The target was the 3-phenylpropionate/cinnamic acid dioxygenase ferredoxin subunit from Alphaproteobacteria.

Target sequence: MADHIICRTDEIAEGAARRVEIGGRVIAIFNLGHRFAAITNRCPHEGAELCHGKVAAFISADGPGDYRTEDEKIMVRCPWHGWEFDLANGRSYCDPNRMRVKTFDVEVKPGETLAEGPYQAEIFEVRTEDDYVVLSI

Starting nanobody, numbered sequentially along the chain: QVQLQESGGGLVQAGGSLRLSCVASGRISDDSSTVWFRQAPGKERKFVAAIRLGEPDYAESVKGRFTISRDNAKNTVHLQMNSLKPEDTAVYYCHSKDFERYREYWGKGTQVTVSS

Every structure and every change in binding here came from computation, not measurement.

Following Y102K, the binder was predicted to bind more strongly. Its CDR3 residue Tyr102 had rested against target Ala56, whereas lysine only grazed Ala56, Ala57 and Phe58. The benefit may have arisen nearby: binder Phe99 reached target Met75, and binder Glu100 formed a salt bridge with target Lys54, although a backbone hydrogen bond to target Tyr67 was lost. This mutant became the running best.

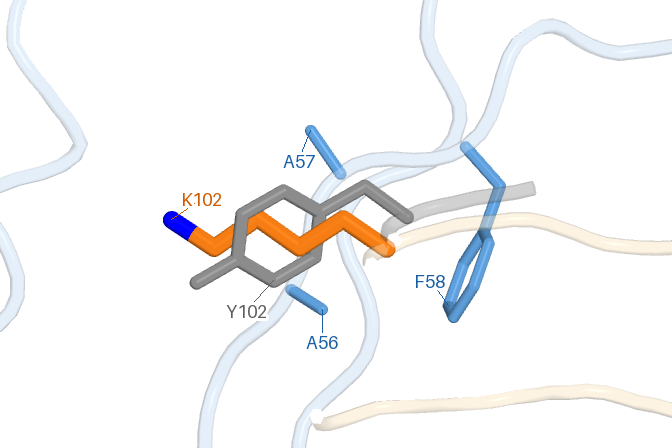
Y102K beside target Ala56, Ala57 and Phe58, with the old side chain gray, the new one orange and target residues blue. These views use one predicted model apiece and draw its polar contacts as dashes; a bond that most other predictions lack is treated as absent in the text.

Mutant E55D/D57Y/R103K behaved in the prediction as a compromised binder. In CDR2, the shorter Asp55 drew back from target His81, while Tyr57 packed against target Trp83 and hydrogen-bonded to Asp95. Binder position 103 still only brushed target Phe58. The new contacts did not carry the combination.

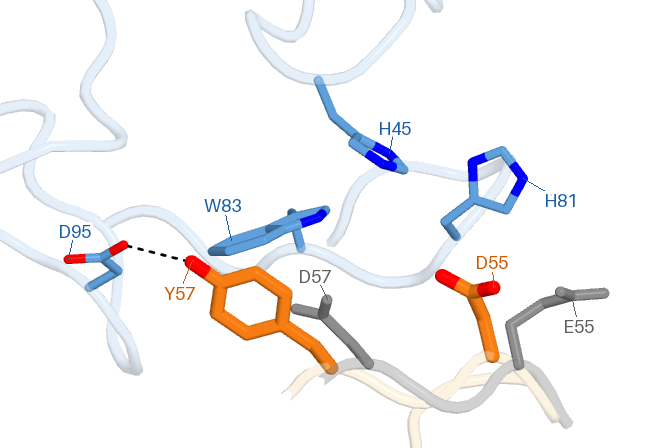
D57Y and E55D with target His45, His81, Trp83 and Asp95.

Introducing F99M brought a steep decline in predicted binding. Binder Phe99 had lain across target Lys54, Val55, Ala56, Phe58, Met75, Arg77 and Glu84, and with methionine no reliable complex emerged. A flexible chain probably could not cover those strands as a flat ring did.

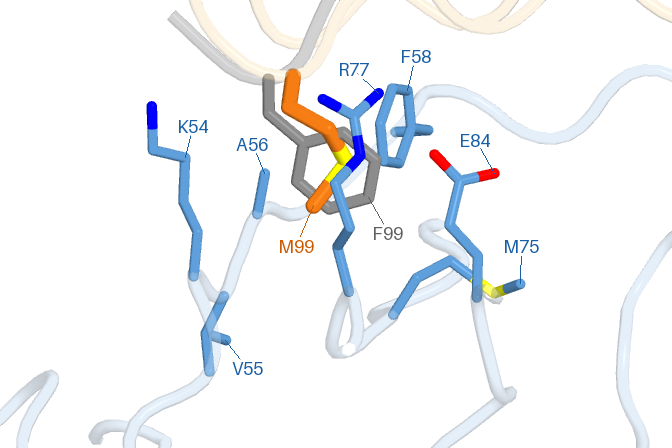
F99M among target Lys54, Ala56, Phe58, Met75, Arg77 and Glu84.

If L53M/K97Y/R103V was made, binding was expected to be poorer. Binder Met53 loosened the packing that leucine had made on target Gly82. In CDR3, Tyr97 kept target Phe58, added Met75, Glu84 and Tyr93, and hydrogen-bonded to Lys73, while Val103 stayed peripheral. The salt bridge from binder Glu100 to target Lys54 disappeared, but no single substitution could be blamed.

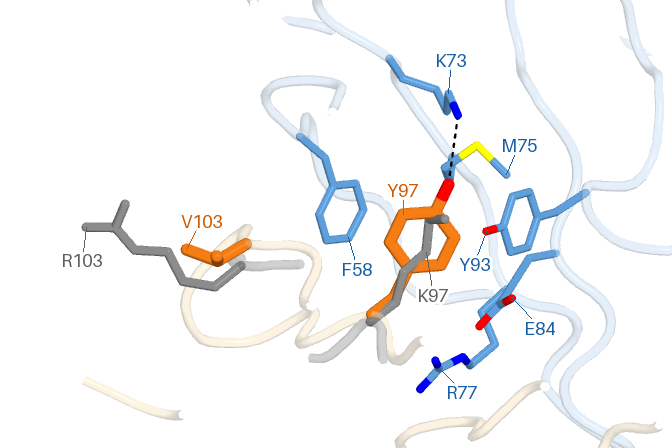
K97Y and R103V with target Phe58, Lys73, Met75, Glu84 and Tyr93.

Taken as a whole, D31P/L53V/F99Y was predicted to bind less tightly than the running best. Proline in CDR1 gave up the salt bridge and backbone hydrogen bond from binder Asp31 to target Arg77, and the nanobody docked differently. Its Pro31 now met target Trp83, its Val53 met target Cys94 and Asp95, and its Tyr99 lay against target Gly82, Trp83, Glu84 and Cys94.

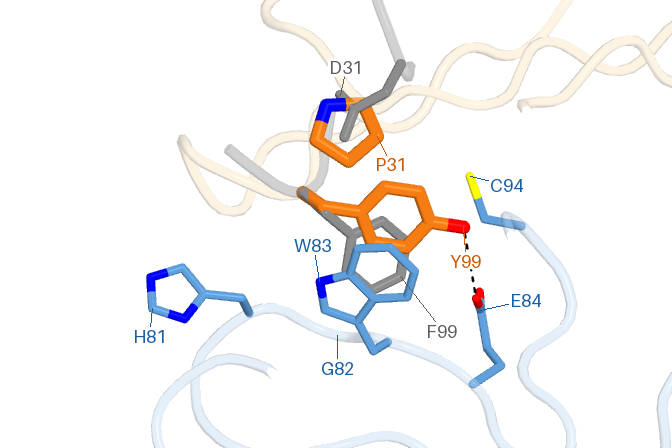
F99Y and D31P near target Gly82, Trp83, Glu84 and Cys94, with the old binder laid onto the new pose.

Carrying D31W/L53V/E55G, the binder was severely impaired in modelled binding. The three original side chains had touched target Arg77, Gly82 and His81, respectively. The mutant could not be placed with confidence, perhaps because CDR1 and CDR2 were disturbed together.

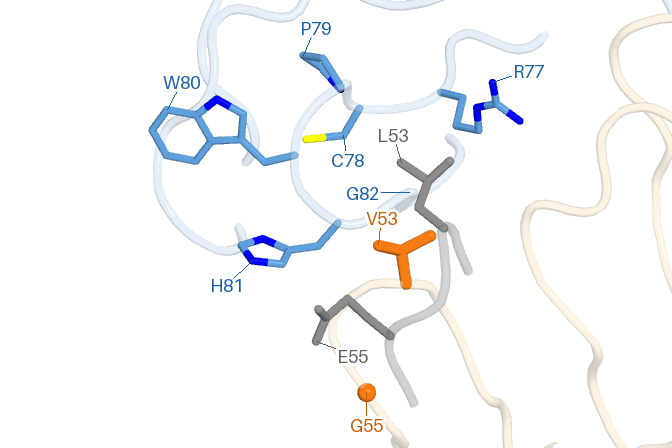
L53V and E55G beside the target stretch from Arg77 to Gly82.

Following L53Y/D57F/F99G, the binder was predicted to bind far more weakly. CDR2 acquired two rings where it had faced target Gly82 and Trp83, while CDR3 lost its broadly packed phenylalanine, and no convincing arrangement resulted. Given F99M, the missing ring was a plausible cause, though it was not isolated here.

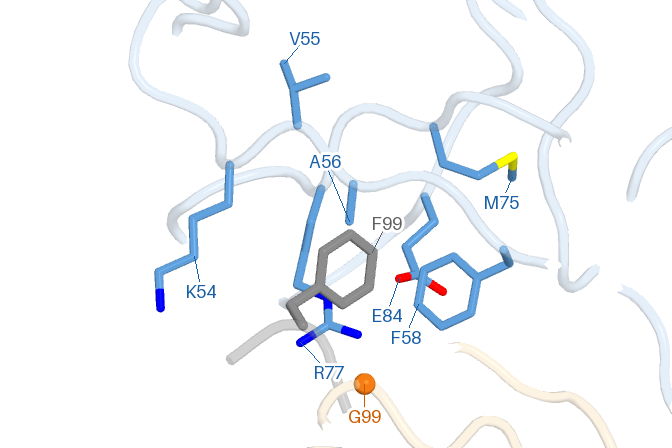
F99G among target Lys54, Ala56, Phe58, Met75, Arg77 and Glu84.

Mutant V35I/D57Y/K97L behaved computationally as an improved binder. Ile35 in CDR1 kept valine's packing on target Tyr93 and Cys94 with an extra carbon. Binder Tyr57 settled against target Trp83, which aspartate had hardly reached, and hydrogen-bonded to Asp95. Binder Leu97 extended lysine's contact with target Phe58 to Met75, Glu84 and Tyr93, suggesting that an uncharged side chain suited this largely hydrophobic patch. Salt bridges also appeared from binder Arg52 to target Glu84 and from binder Glu104 to target Lys73. All three substitutions joined Y102K in the running best.

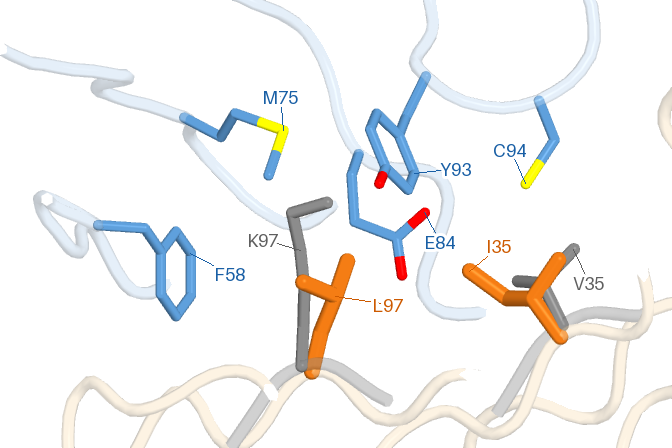
K97L and V35I with target Phe58, Met75, Glu84, Tyr93 and Cys94.

Introducing E55D/E100D/R103K gave no real shift in predicted binding. Each binder residue kept its charge and its partner: Asp55 lay against target His81, Asp100 paired with target Lys54, and Lys103 skimmed target Phe58. The running best was retained.

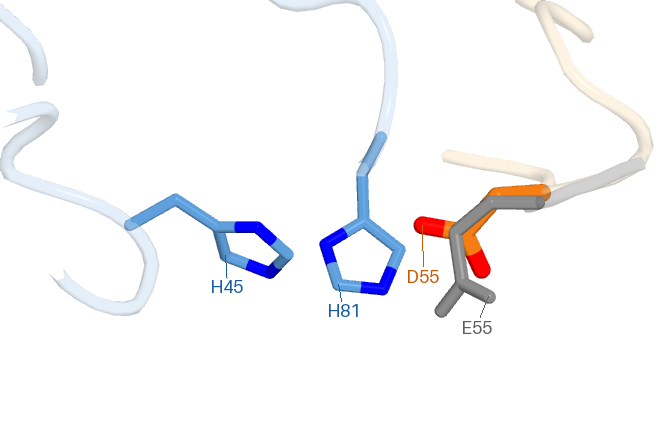
E55D beside target His45 and His81.

If only R103K was made, binding was expected to be comparable. Arginine and lysine alike scarcely reached target Phe58, so this CDR3 exchange probably had little to gain or lose. It was not carried forward.

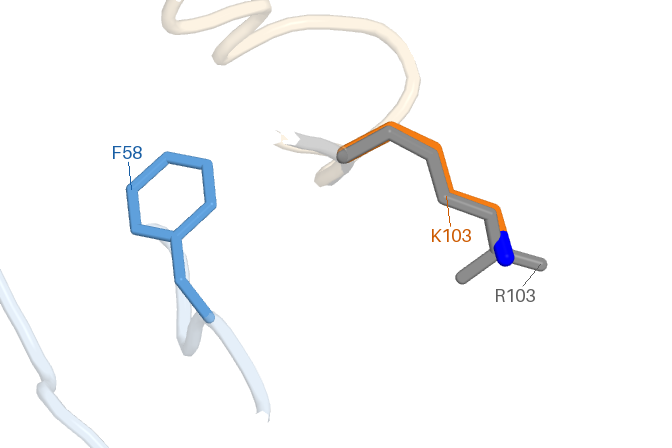
R103K beside target Phe58.

Taken alone, L53K was predicted to bind much less tightly than the running best. Binder Leu53 had packed against target His81 and Gly82, but lysine found no lasting partner, and framework Trp106 lost target Gly63 and Pro64. A long, charged side chain seemed a poor replacement for leucine against this target loop.

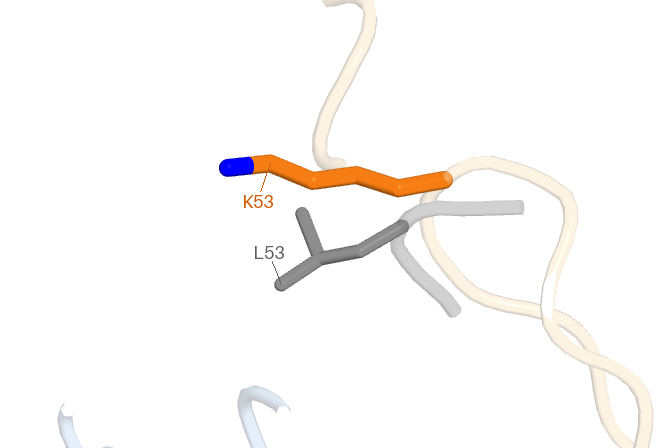
L53K, with the old binder laid onto the new pose and no target residue near enough to draw.

Carrying D98L, the binder was greatly impaired in computed binding. Both side chains merely brushed target Phe58, so direct contacts did not explain it. Despite new hydrogen bonds elsewhere, binder Leu53, Leu97 and Phe99 lost target Gly82, Met75 and Val55, respectively. Asp98 may have helped hold CDR3 in shape.

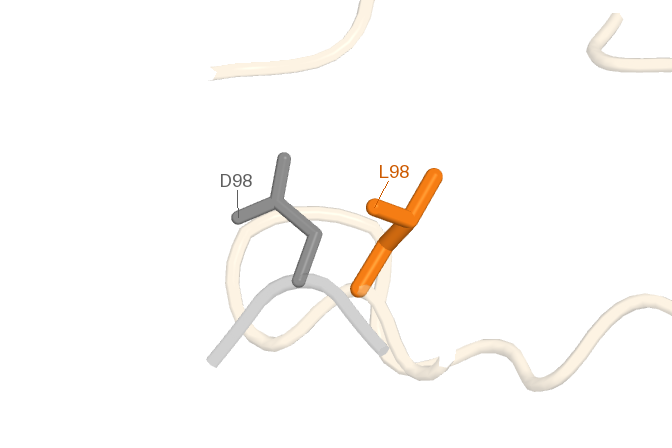
D98L, with no target residue near enough to draw.

Following I35V, the binder was predicted to bind far more weakly. Valine still touched target Tyr93 and Cys94, but binder Leu53 lost target His81 and binder Leu97 lost target Met75. This reversal isolated one part of the earlier triple substitution and showed that Ile35 mattered in this background, possibly because its extra bulk helped seat the surrounding loops.

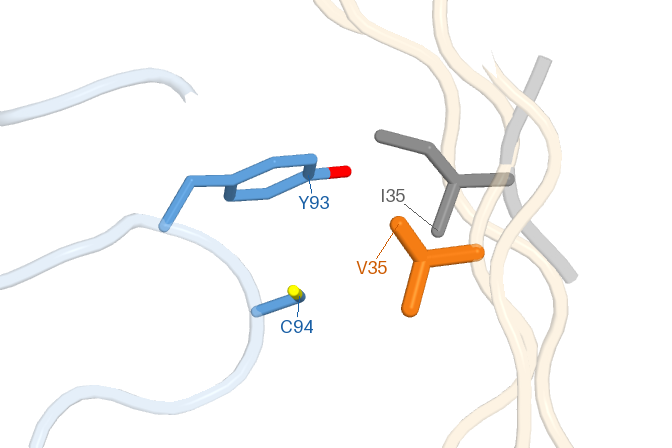
I35V with target Tyr93 and Cys94.

Mutant F99E behaved in the prediction as a badly compromised binder. Phenylalanine's footprint, which now included target Val76, gave way to no dependable complex. Glutamate would have put a negative charge near target Glu84 and the nonpolar Phe58 and Met75, probably adding to the cost of losing the ring.

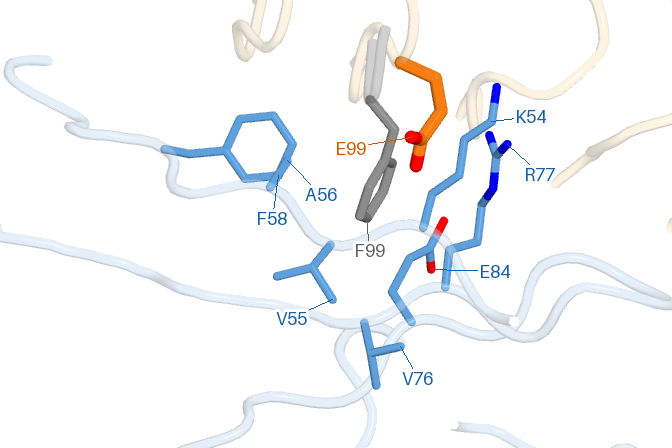
F99E near target Lys54, Phe58, Val76, Arg77 and Glu84, with the mutant laid onto the earlier design's pose.

Introducing S33R/E55D/K102V produced a large decline in modelled binding. Binder Ser33 had hydrogen-bonded to target Glu84; arginine made a salt bridge there and bonded to the backbone of target His81 and Gly82. Binder Val102 added target Phe58 to Ala56. However, binder Asp55 lost steady contact, binder Asp31 lost its salt bridge to target Lys54 and backbone bond to Arg77, and binder Arg52 approached the like charge of that same arginine. The bulky Arg33 may have displaced its neighbours, though it was never tested alone.

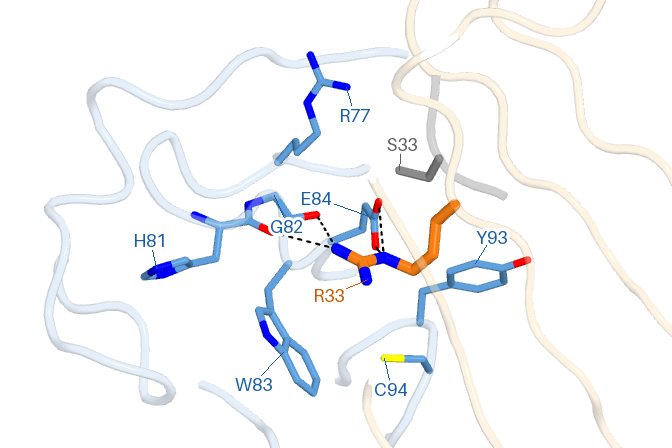
S33R with target Arg77, His81, Gly82, Glu84, Tyr93 and Cys94.

If F99V was made, binding was expected to be much poorer. The broad packing of binder Phe99 across the target strands was again replaced by no credible docking. Valine, like methionine, is hydrophobic, which suggested that size and shape mattered here too.

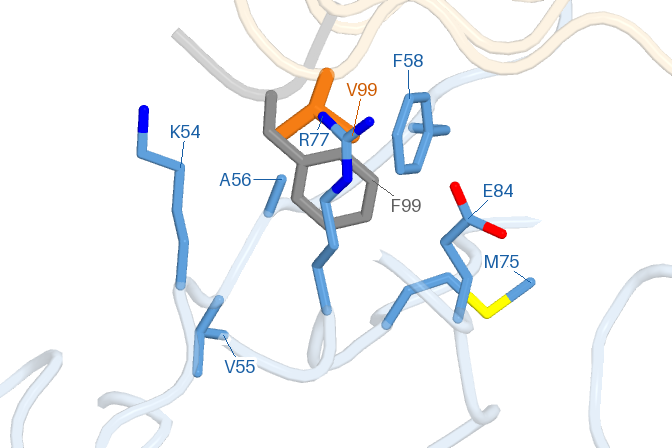
F99V among target Lys54, Ala56, Phe58, Met75, Arg77 and Glu84.

Taken alone, K102Y was predicted to bind far less tightly than the running best. Either side chain packed against target Ala56, and binder Glu104 even gained target Ser60. Yet binder Phe99 lost target Val55 and Val76, and binder Leu53 lost target Gly82. As in the first mutant, lysine seemed to act indirectly, letting Phe99 settle more fully.

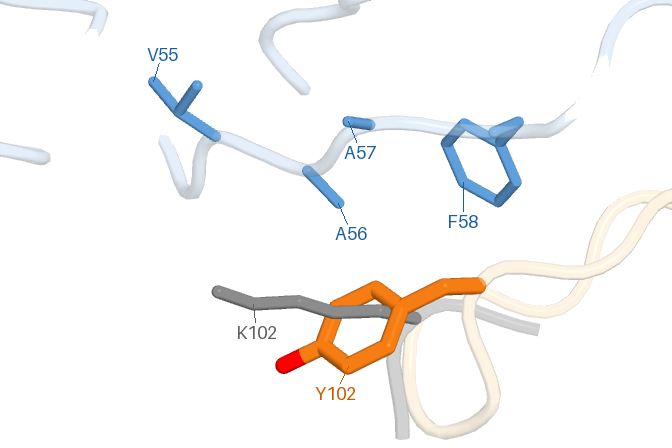
K102Y beside target Val55, Ala56, Ala57 and Phe58.

Carrying E55K/L97G/E100D, the binder was heavily impaired in predicted binding. The substitutions reversed a charge beside target His81, removed the side chain touching target Phe58, Met75, Glu84 and Tyr93, and shortened the partner of target Lys54. No trustworthy complex remained. Because E100D had been tolerated in an earlier combination, the other two were likelier causes.

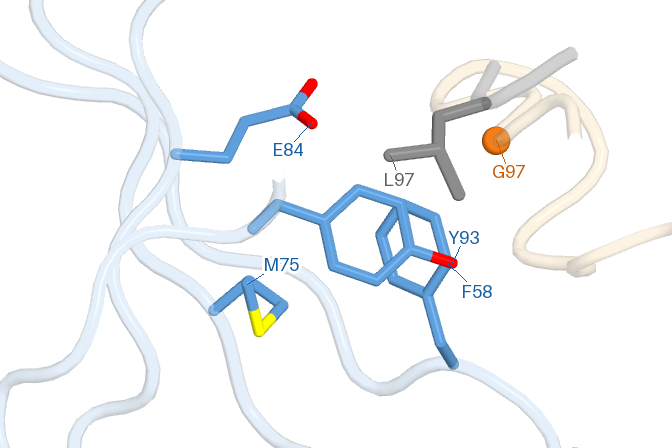
L97G with target Phe58, Met75, Glu84 and Tyr93.

The overall best design carried V35I/D57Y/K97L/Y102K. It was predicted to bind far better than the starting nanobody, with moderate confidence in the modelled interface.

Final sequence: QVQLQESGGGLVQAGGSLRLSCVASGRISDDSSTIWFRQAPGKERKFVAAIRLGEPYYAESVKGRFTISRDNAKNTVHLQMNSLKPEDTAVYYCHSLDFERKREYWGKGTQVTVSS

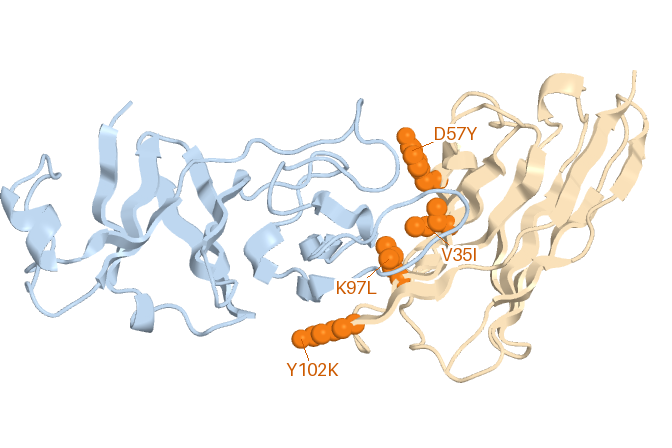
The whole final complex, with the target pale blue, the binder pale orange and the side chains of V35I/D57Y/K97L/Y102K as orange spheres.

The predictions favored a binder that covered the target's strands with well-fitted hydrophobic side chains: Phe99 across the patch around target Phe58, Met75 and Arg77, Leu97 beside it, and Ile35 against target Tyr93 and Cys94. In CDR2 they favored Leu53 against target His81 and Gly82, and Tyr57 against target Trp83 and Asp95, although neither Tyr57 nor Leu97 was tested alone. Around this core, the best design paired its Asp31, Glu100 and Glu104 with the target's basic Lys54, Arg77 and Lys73, and offered its small, polar Ser33 and basic Arg52 to target Glu84. Binder Asp98 and Lys102 were preferred despite little direct contact, while charge-preserving exchanges at binder positions 55, 100 and 103 were tolerated together without benefit.

The predictions disfavored every tested replacement of binder Phe99, along with lysine at 53, leucine at 98, and a return to valine at 35 or tyrosine at 102. They also went against several mutants that gained contacts in one place while loosening established ones elsewhere.